Minibinder design against bacterial hemerythrin

The target was a bacterial hemerythrin, with the sequence: MSRFIEWSNELSVGIEEIDAQHQVLVDLLNQVHEAIQQRRTTEVTNDIIDRLEEYTRVHFAVEESLMRILHYPGYKRHKEEHEKLIAQLAELRAKMEAGKASISFELAHFLKVWLTKHIMEVDQHYVAHFLAQGIRPELDKDSRAKRFWWSLARTG

The starting binder was: QKSRRKVFRKILKEHKKEAKKVHSLNDSDIKEAFKVILEYAKKLDDRDSAKEVIRTAFRIVLLFLRQ

A model of the two together, with the target as the first chain:
Amino acid sequence: MSRFIEWSNELSVGIEEIDAQHQVLVDLLNQVHEAIQQRRTTEVTNDIIDRLEEYTRVHFAVEESLMRILHYPGYKRHKEEHEKLIAQLAELRAKMEAGKASISFELAHFLKVWLTKHIMEVDQHYVAHFLAQGIRPELDKDSRAKRFWWSLARTG
Amino acid sequence: QKSRRKVFRKILKEHKKEAKKVHSLNDSDIKEAFKVILEYAKKLDDRDSAKEVIRTAFRIVLLFLRQ
Repeated sequence: MSRFIEWSNELSVGIEEIDAQHQVLVDLLNQVHEAIQQRRTTEVTNDIIDRLEEYTRVHFAVEESLMRILHYPGYKRHKEEHEKLIAQLAELRAKMEAGKASISFELAHFLKVWLTKHIMEVDQHYVAHFLAQGIRPELDKDSRAKRFWWSLARTG
Repeated sequence: QKSRRKVFRKILKEHKKEAKKVHSLNDSDIKEAFKVILEYAKKLDDRDSAKEVIRTAFRIVLLFLRQ
């Protein structure tokens, strides 16, 4: 039986710790979808969505802090995408609490599209920057630092 | 938040020794990264979530600052 989202290598960004976080999000989203399909109670479904939302915030905090630390020039745009998701999720959750059953499937589908598009199109850019930064001459002007970042670009 | 600073000191201690062995990293680089990570972690209400942010982000930073 196919999952709502199947993890595959095209979702990998190449940083093991980030890929692991993306997999947790995929798993939680699959749990949300399964709960809706099985007609679990609103309480059960909301609990899973709460866990998904909390982990989303953890993941965004990790990504945004890294973008700041490693001087990713697209940080502002990427953070805006994260903020847009949070606002849209809050909007859909409010509609779901107002009692429209169809909103639960709308929420799950929205998150699937958003998550897969974000990973495949947006997250790839910051990872490419992180890998390339290992050869940036301005990092510390220290030859050890330049060599360190260059080696990450070759081996990472 | 005091508890987040205590978690950071523990994580810093665990990784600083290993990082110094490999890349001669200084405390200033690590402290700078921590300031940013803590700024983002403090936005989370849940303590375990904040710890996860600090632990994960700091581990990735050390991998990029390593060899």

All structures and binding outcomes here are computed predictions, with no experiment behind them.

1. The first candidate changed isoleucine 37 to valine and phenylalanine 64 to leucine. On the binder's second and third helices, these residues had rested against target Ile69 and Leu70, respectively. The substitutions weakened predicted binding. The binder shifted, with Val37 only grazing target Ser65 and Ile69, and Leu64 meeting target Phe130. Smaller side chains may have filled this hydrophobic patch less well.

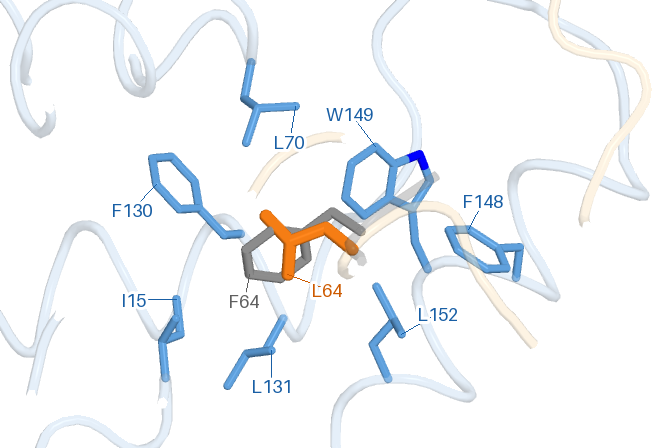
Phenylalanine 64 to leucine near target Leu70 and Phe130, with the old side chain gray, the new one orange and target residues blue. These views use one predicted model apiece and draw its polar contacts as dashes; the text follows the consensus of the predictions, so the two can differ.

2. Next came glutamate 52 to glycine and arginine 66 to lysine, both in the third helix. Glu52 had lain against target Val58, while Arg66 had no lasting contact. The computed verdict was a large loss. The binder adopted a different pose, in which neither new residue engaged the target. Glycine removed a packing side chain and may also have loosened the helix.

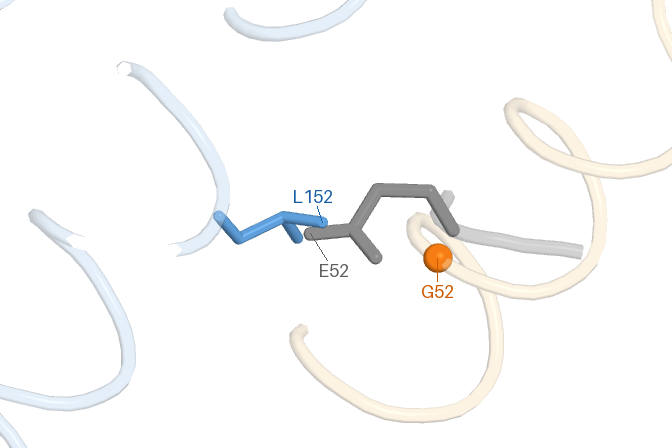
Glutamate 52 to glycine, with target Leu152 and the parent binder superposed on the new pose.

3. This candidate took isoleucine 37 to methionine and arginine 66 to methionine; only Ile37 had a steady partner, target Ile69. The variant was expected to bind much less tightly than the parent sequence. Met37 still reached Ile69, and Met66 made no stable contact. In the shifted pose, binder Glu52 gained target Gln21 and Tyr55, but binder Ser49 lost its hydrogen bond to target Glu54 and binder Arg59 its packing against target Glu17. The rearrangement may have cost more than it returned.

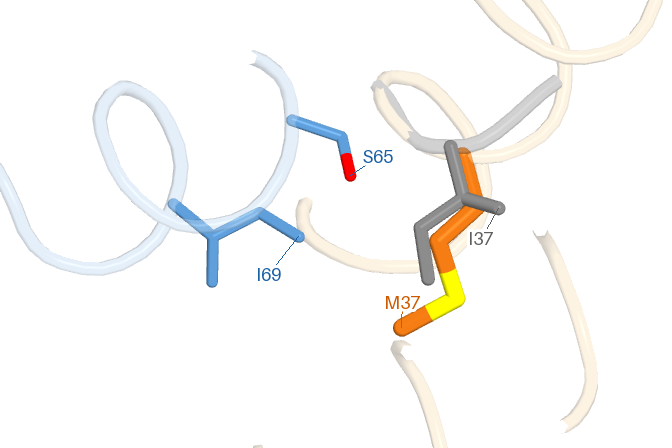
Isoleucine 37 to methionine, beside target Ser65 and Ile69.

4. The substitutions were tyrosine 40 to methionine and arginine 59 to lysine. Tyr40, in the second helix, had covered target Ala61, Glu64, Ser65 and Arg68 and hydrogen-bonded to target Tyr75; Arg59 had formed a salt bridge with target Glu17. When both were introduced, predicted binding held about steady, and the parent sequence was retained. Met40 kept the first three contacts, Lys59 preserved the bridge, and binder Gln67 picked up target Pro137. The aromatic ring and its hydrogen bond appeared dispensable.

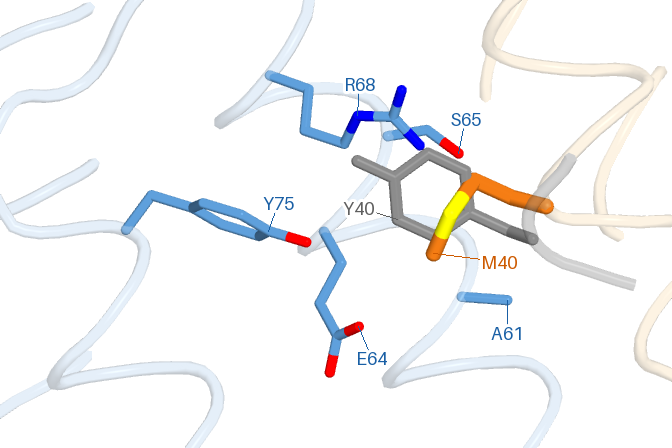
Tyrosine 40 to methionine, among target Ala61, Glu64, Ser65, Arg68 and Tyr75.

5. Here tyrosine 40 to serine was paired with leucine 63 to tyrosine. Tyr40 had spanned target Ala61 to Arg68, whereas Leu63 had only brushed target Glu17. The modelled outcome for target engagement was a heavy loss. No reliable pose emerged, so contacts could not explain it. Serine may have been too short to cover that surface, or the new tyrosine too bulky.

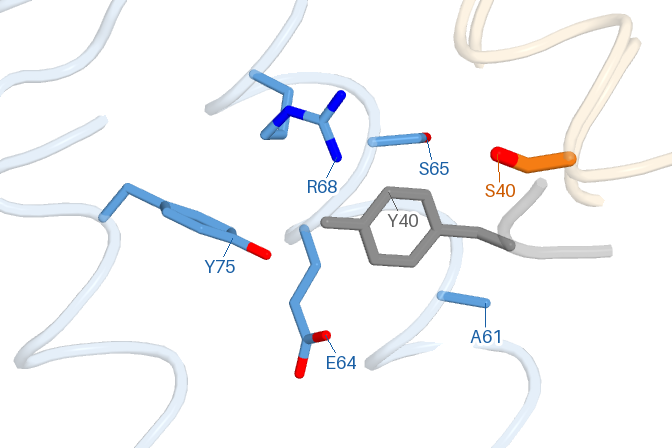
Tyrosine 40 to serine, superposed on the parent pose near target Glu64, Ser65 and Arg68.

6. This candidate changed histidine 23 to valine, in a loop, and leucine 65 to alanine, in the third helix. Neither original residue had consistently touched the target. With these substitutions, predicted affinity fell sharply. The pose moved, but neither replacement engaged the target, leaving the loss unexplained by contacts.

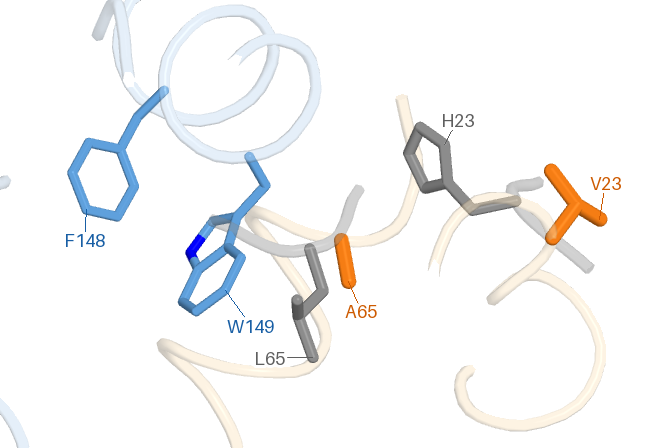
Leucine 65 to alanine and histidine 23 to valine, with target Phe148 and Trp149.

7. Isoleucine 37 to arginine was combined with leucine 65 to valine. Ile37 had leaned on target Ile69, and Leu65 had no regular partner. The pair greatly weakened predicted binding, and the binder could not be placed with confidence. A charge facing hydrophobic Ile69 was a plausible cause, although position 37 was never changed alone.

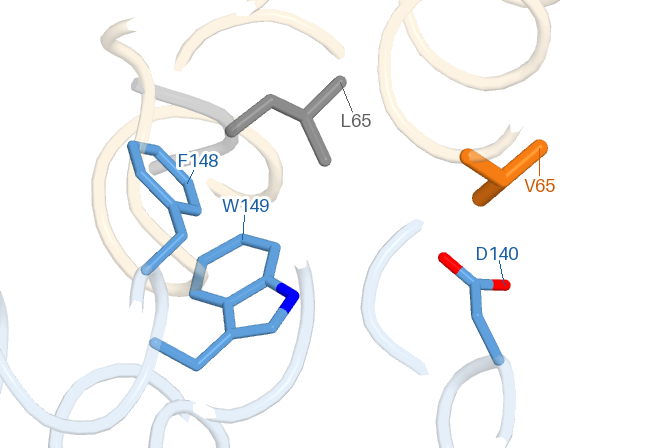
Leucine 65 to valine, overlaid on the parent pose with target Asp140, Phe148 and Trp149.

8. The next candidate took serine 24 to aspartate, in a loop, and leucine 65 to glycine, both at positions without steady target contact. The computed verdict was neutral, so neither was kept. Gly65 skimmed target Ile135, and binder Phe64 slipped off target Leu70. Since even glycine was tolerated here, losing Leu65 seemed an insufficient explanation for the previous two results.

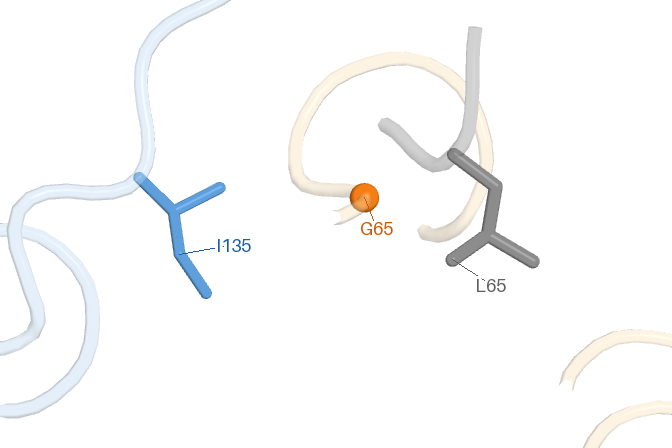
Leucine 65 to glycine near target Ile135, with the parent binder superposed on the new pose.

9. This candidate combined alanine 33 to leucine, glutamate 39 to glutamine and alanine 57 to leucine. Ala33 had sat against target Ile69, Glu39 had paired with target Arg68, and Ala57 had lightly touched target Val62, Ser65 and Leu66. The variant was predicted to bind far less tightly than the parent sequence. Its pose was uncertain. The leucines may have crowded closely apposed helices, while glutamine gave up the charge needed for a salt bridge.

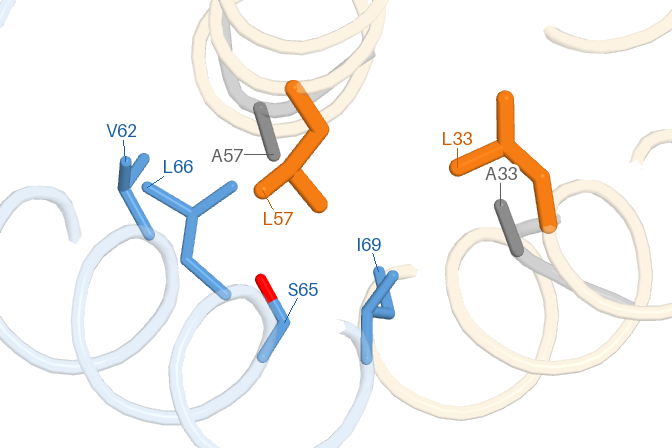
Alanine 57 to leucine and alanine 33 to leucine, overlaid on the parent pose beside target Val62, Ser65, Leu66 and Ile69.

10. The substitutions were valine 36 to asparagine, phenylalanine 64 to leucine and glutamine 67 to arginine. Val36 had nestled among target Ser65, Arg68 and Ile69, Phe64 had met target Leu70, and the terminal Gln67 had no steady contact. Once they were introduced, modelled binding declined steeply, with no dependable pose. Placing a polar amide in the valine's snug site may have contributed.

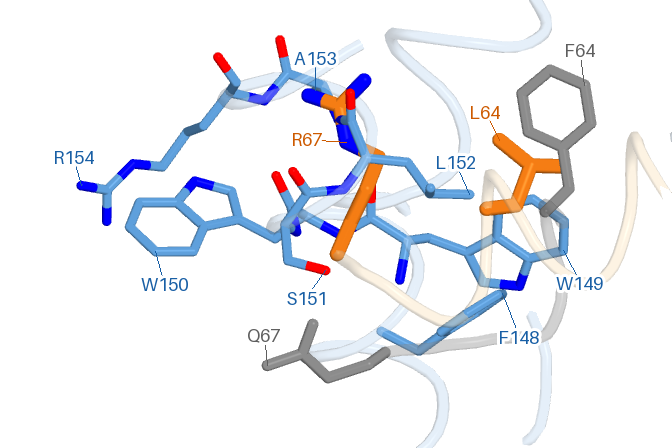
Phenylalanine 64 to leucine and glutamine 67 to arginine, overlaid on the parent pose with target Phe148 through Arg154.

11. Along the third helix, this candidate changed serine 49 to alanine, arginine 59 to lysine and phenylalanine 64 to leucine. The originals had, respectively, hydrogen-bonded to target Glu54, bridged to target Glu17 and touched target Leu70. The predicted outcome was essentially no change, and the parent sequence stood. Ala49 lost the hydrogen bond, Lys59 kept the bridge, and Leu64 settled against target Phe130 and Ile135. Leucine 64 was thus tolerable, which cast suspicion on its companions in candidates 1 and 10.

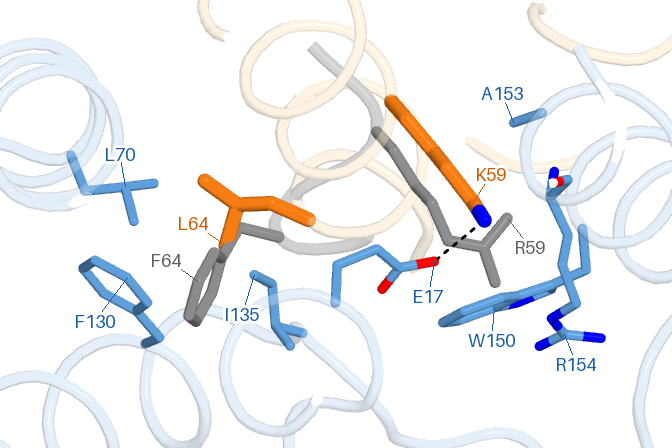
Phenylalanine 64 to leucine and arginine 59 to lysine near target Glu17, Leu70, Phe130 and Ile135, with the parent binder superposed on the new pose.

12. Next were isoleucine 60 to leucine, phenylalanine 64 to valine and arginine 66 to tyrosine. Ile60 had fitted among target Ile15, Glu17, Ile18 and Leu66, Phe64 had contacted target Leu70, and Arg66 had no stable partner. With these changes, computed affinity fell. Leu60 no longer reached Ile15, Val64 retained Leu70, and Tyr66 stayed unengaged; binder Glu52 gained target Tyr55. Poorer filling of the hydrophobic pocket was one possible reason.

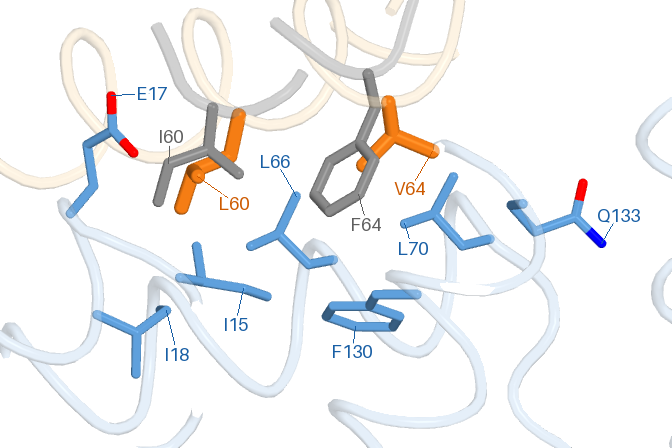
Isoleucine 60 to leucine and phenylalanine 64 to valine, among target Ile15, Glu17, Ile18, Leu66 and Leu70.

13. This candidate took alanine 33 to tryptophan and glutamine 67 to isoleucine. Ala33 had abutted target Ile69, while Gln67 had no lasting contact. The substitutions markedly weakened predicted binding. Trp33 still touched Ile69 and Ile67 found no partner, but the binder moved and its Ile60 lost target Ile15. As in candidate 9, bulk at position 33 may have wedged the helices apart.

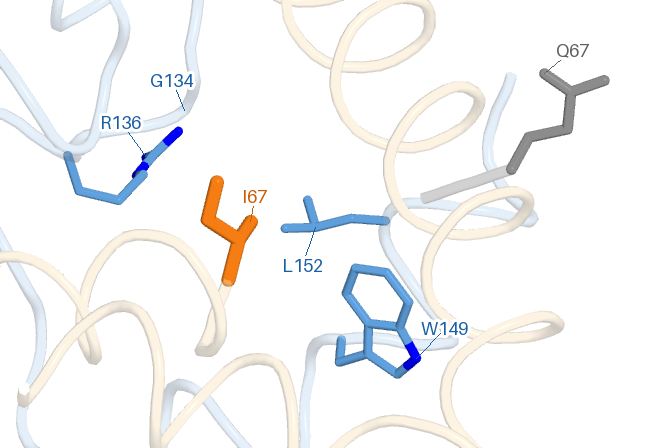
Glutamine 67 to isoleucine near target Gly134, Arg136, Trp149 and Leu152, with the parent binder superposed on the new pose.

14. The changes were tyrosine 40 to phenylalanine, aspartate 46 to tyrosine and alanine 57 to asparagine. Tyr40 had hydrogen-bonded to target Tyr75, the loop residue Asp46 had lain near the like charge of target Glu54, and Ala57 had grazed target Val62, Ser65 and Leu66. The modelled verdict was a loss. Phe40 kept the packing without the hydrogen bond, Tyr46 rested on Glu54, and Asn57 touched Val62 and hydrogen-bonded to Ser65. Binder Val36, however, lost target Arg68. Since candidate 4 had tolerated losing the Tyr75 bond, crowding at position 57 seemed a likelier cause.

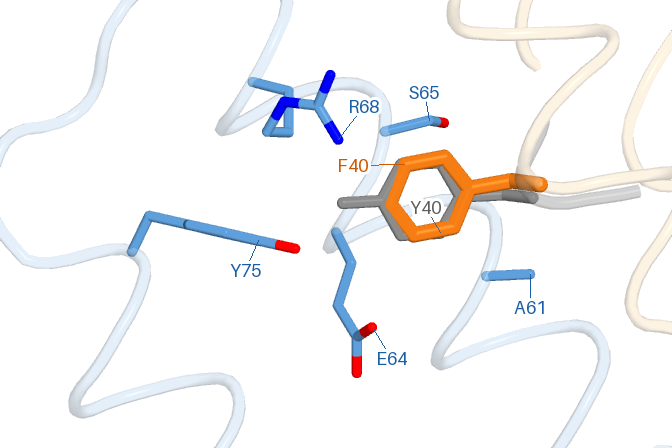
Tyrosine 40 to phenylalanine, with target Ala61, Glu64, Ser65, Arg68 and Tyr75.

15. This candidate changed tyrosine 40 to glutamate and leucine 63 to lysine. Tyr40 had lain across target Ala61, Glu64, Ser65 and Arg68 and bonded to target Tyr75; Leu63 had just reached target Glu17. The variant was expected to bind more tightly, and it became the parent sequence. Glu40 kept much of the packing and formed a salt bridge with Arg68, despite the nearby negative charge of Glu64. Lys63 bridged to target Glu16 and Glu17, and binder Thr56 also met Glu17. Complementary charges probably helped, though neither substitution was tested alone.

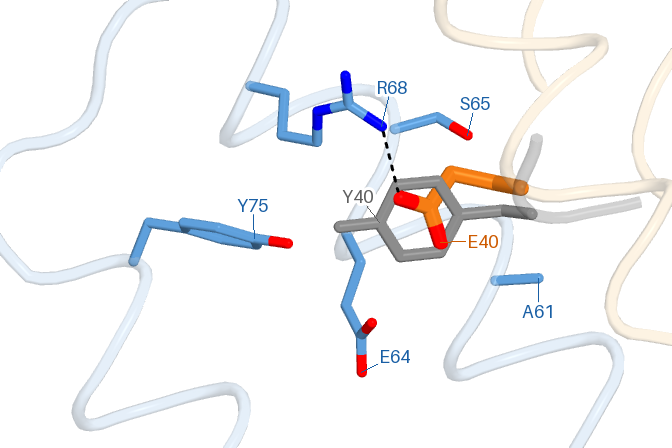
Tyrosine 40 to glutamate, with target Ala61, Glu64, Ser65, Arg68 and Tyr75.

16. The new parent sequence received valine 36 to aspartate, leucine 44 to glutamate and glutamate 52 to tyrosine. Val36 had contacted target Ser65, Arg68 and Ile69, the loop residue Leu44 target Arg57 and Val58, and Glu52 also Val58. When these were introduced, predicted binding declined severely, and no trustworthy pose was found. Carboxylates in two nonpolar packing positions were probably costly, even with target arginines close by.

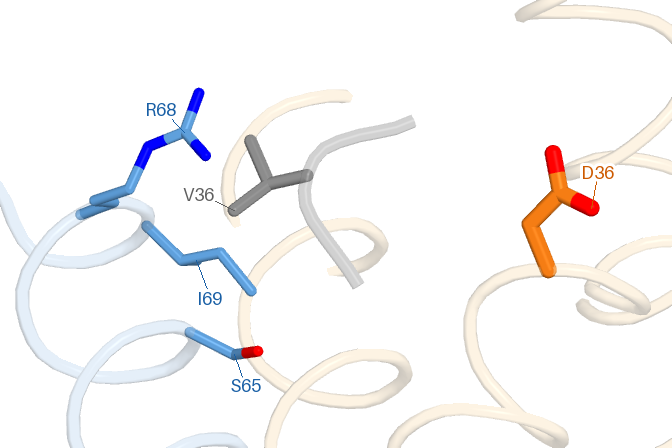
Valine 36 to aspartate, overlaid on the parent pose beside target Ser65, Arg68 and Ile69.

17. This candidate combined glutamate 32 to arginine, lysine 35 to asparagine and valine 61 to alanine. Glu32 and Lys35, in the second helix, had no steady contacts, while Val61 had pressed on target Ile69. The computed outcome was an improvement, and all three were kept. Arg32 hydrogen-bonded to the backbone of target Arg68 and Ile69, Asn35 remained free, and Ala61 only skimmed target Leu66 and Ile69. Binder Ala57 and Leu65 now packed against target Val62 and Ile69, respectively. Binder Lys63 lost its bridge to target Glu16, and binder Ser49 and Thr56 lost some packing. The backbone bonds, or closer seating allowed by alanine, may have outweighed those losses.

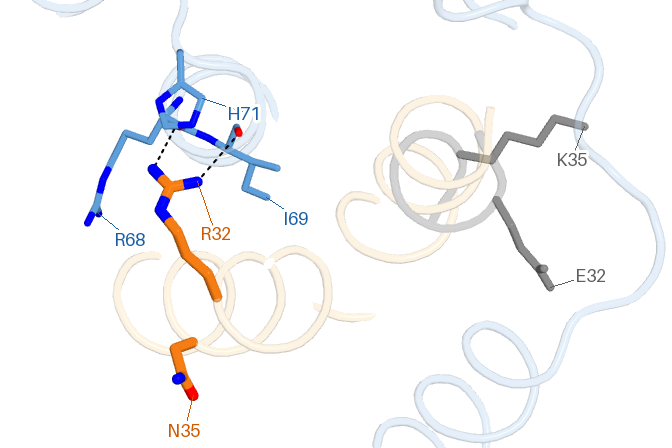
Glutamate 32 to arginine and lysine 35 to asparagine near target Arg68, Ile69 and His71, with the parent binder superposed on the new pose.

Candidate 17, which also carried Glu40 and Lys63 from candidate 15, was the best design overall and had a confidently predicted interface: QKSRRKVFRKILKEHKKEAKKVHSLNDSDIKRAFNVILEEAKKLDDRDSAKEVIRTAFRIALKFLRQ

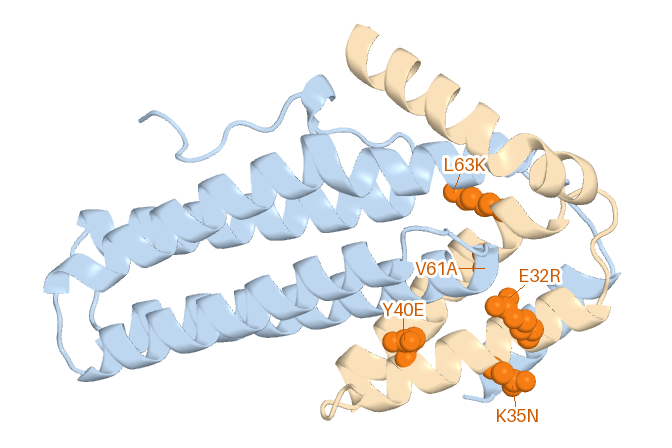
The final complex, with the target pale blue, the binder pale orange and side chains that differ from the start as orange spheres.

The predictions favored a close, largely nonpolar fit against the target helix bearing Val58, Val62, Ser65 and Ile69. Binder Val36, Ile37, Leu44 and Val53 supplied that packing, with small alanines at 33, 57 and 61. Binder Ile60 filled the pocket formed by target Ile15, Ile18 and Leu66, and Phe64 lay among target Leu70, Phe130 and Ile135, a position where leucine could also serve. In the final model, the binder's unchanged first helix added Phe8, Ile11 and Leu12 against the target stretch from His125 to Ala132.

Around this core, the models favored long, charged side chains: acids at binder positions 39 and 40 for target Arg68, bases at 59 and 63 for target Glu17, and arginine at 32 to reach the target backbone. They disfavored candidates with larger residues at 33 or 57, polar residues at 36, or replacements for Ile37. Because substitutions always came in groups, each of these preferences remained an inference.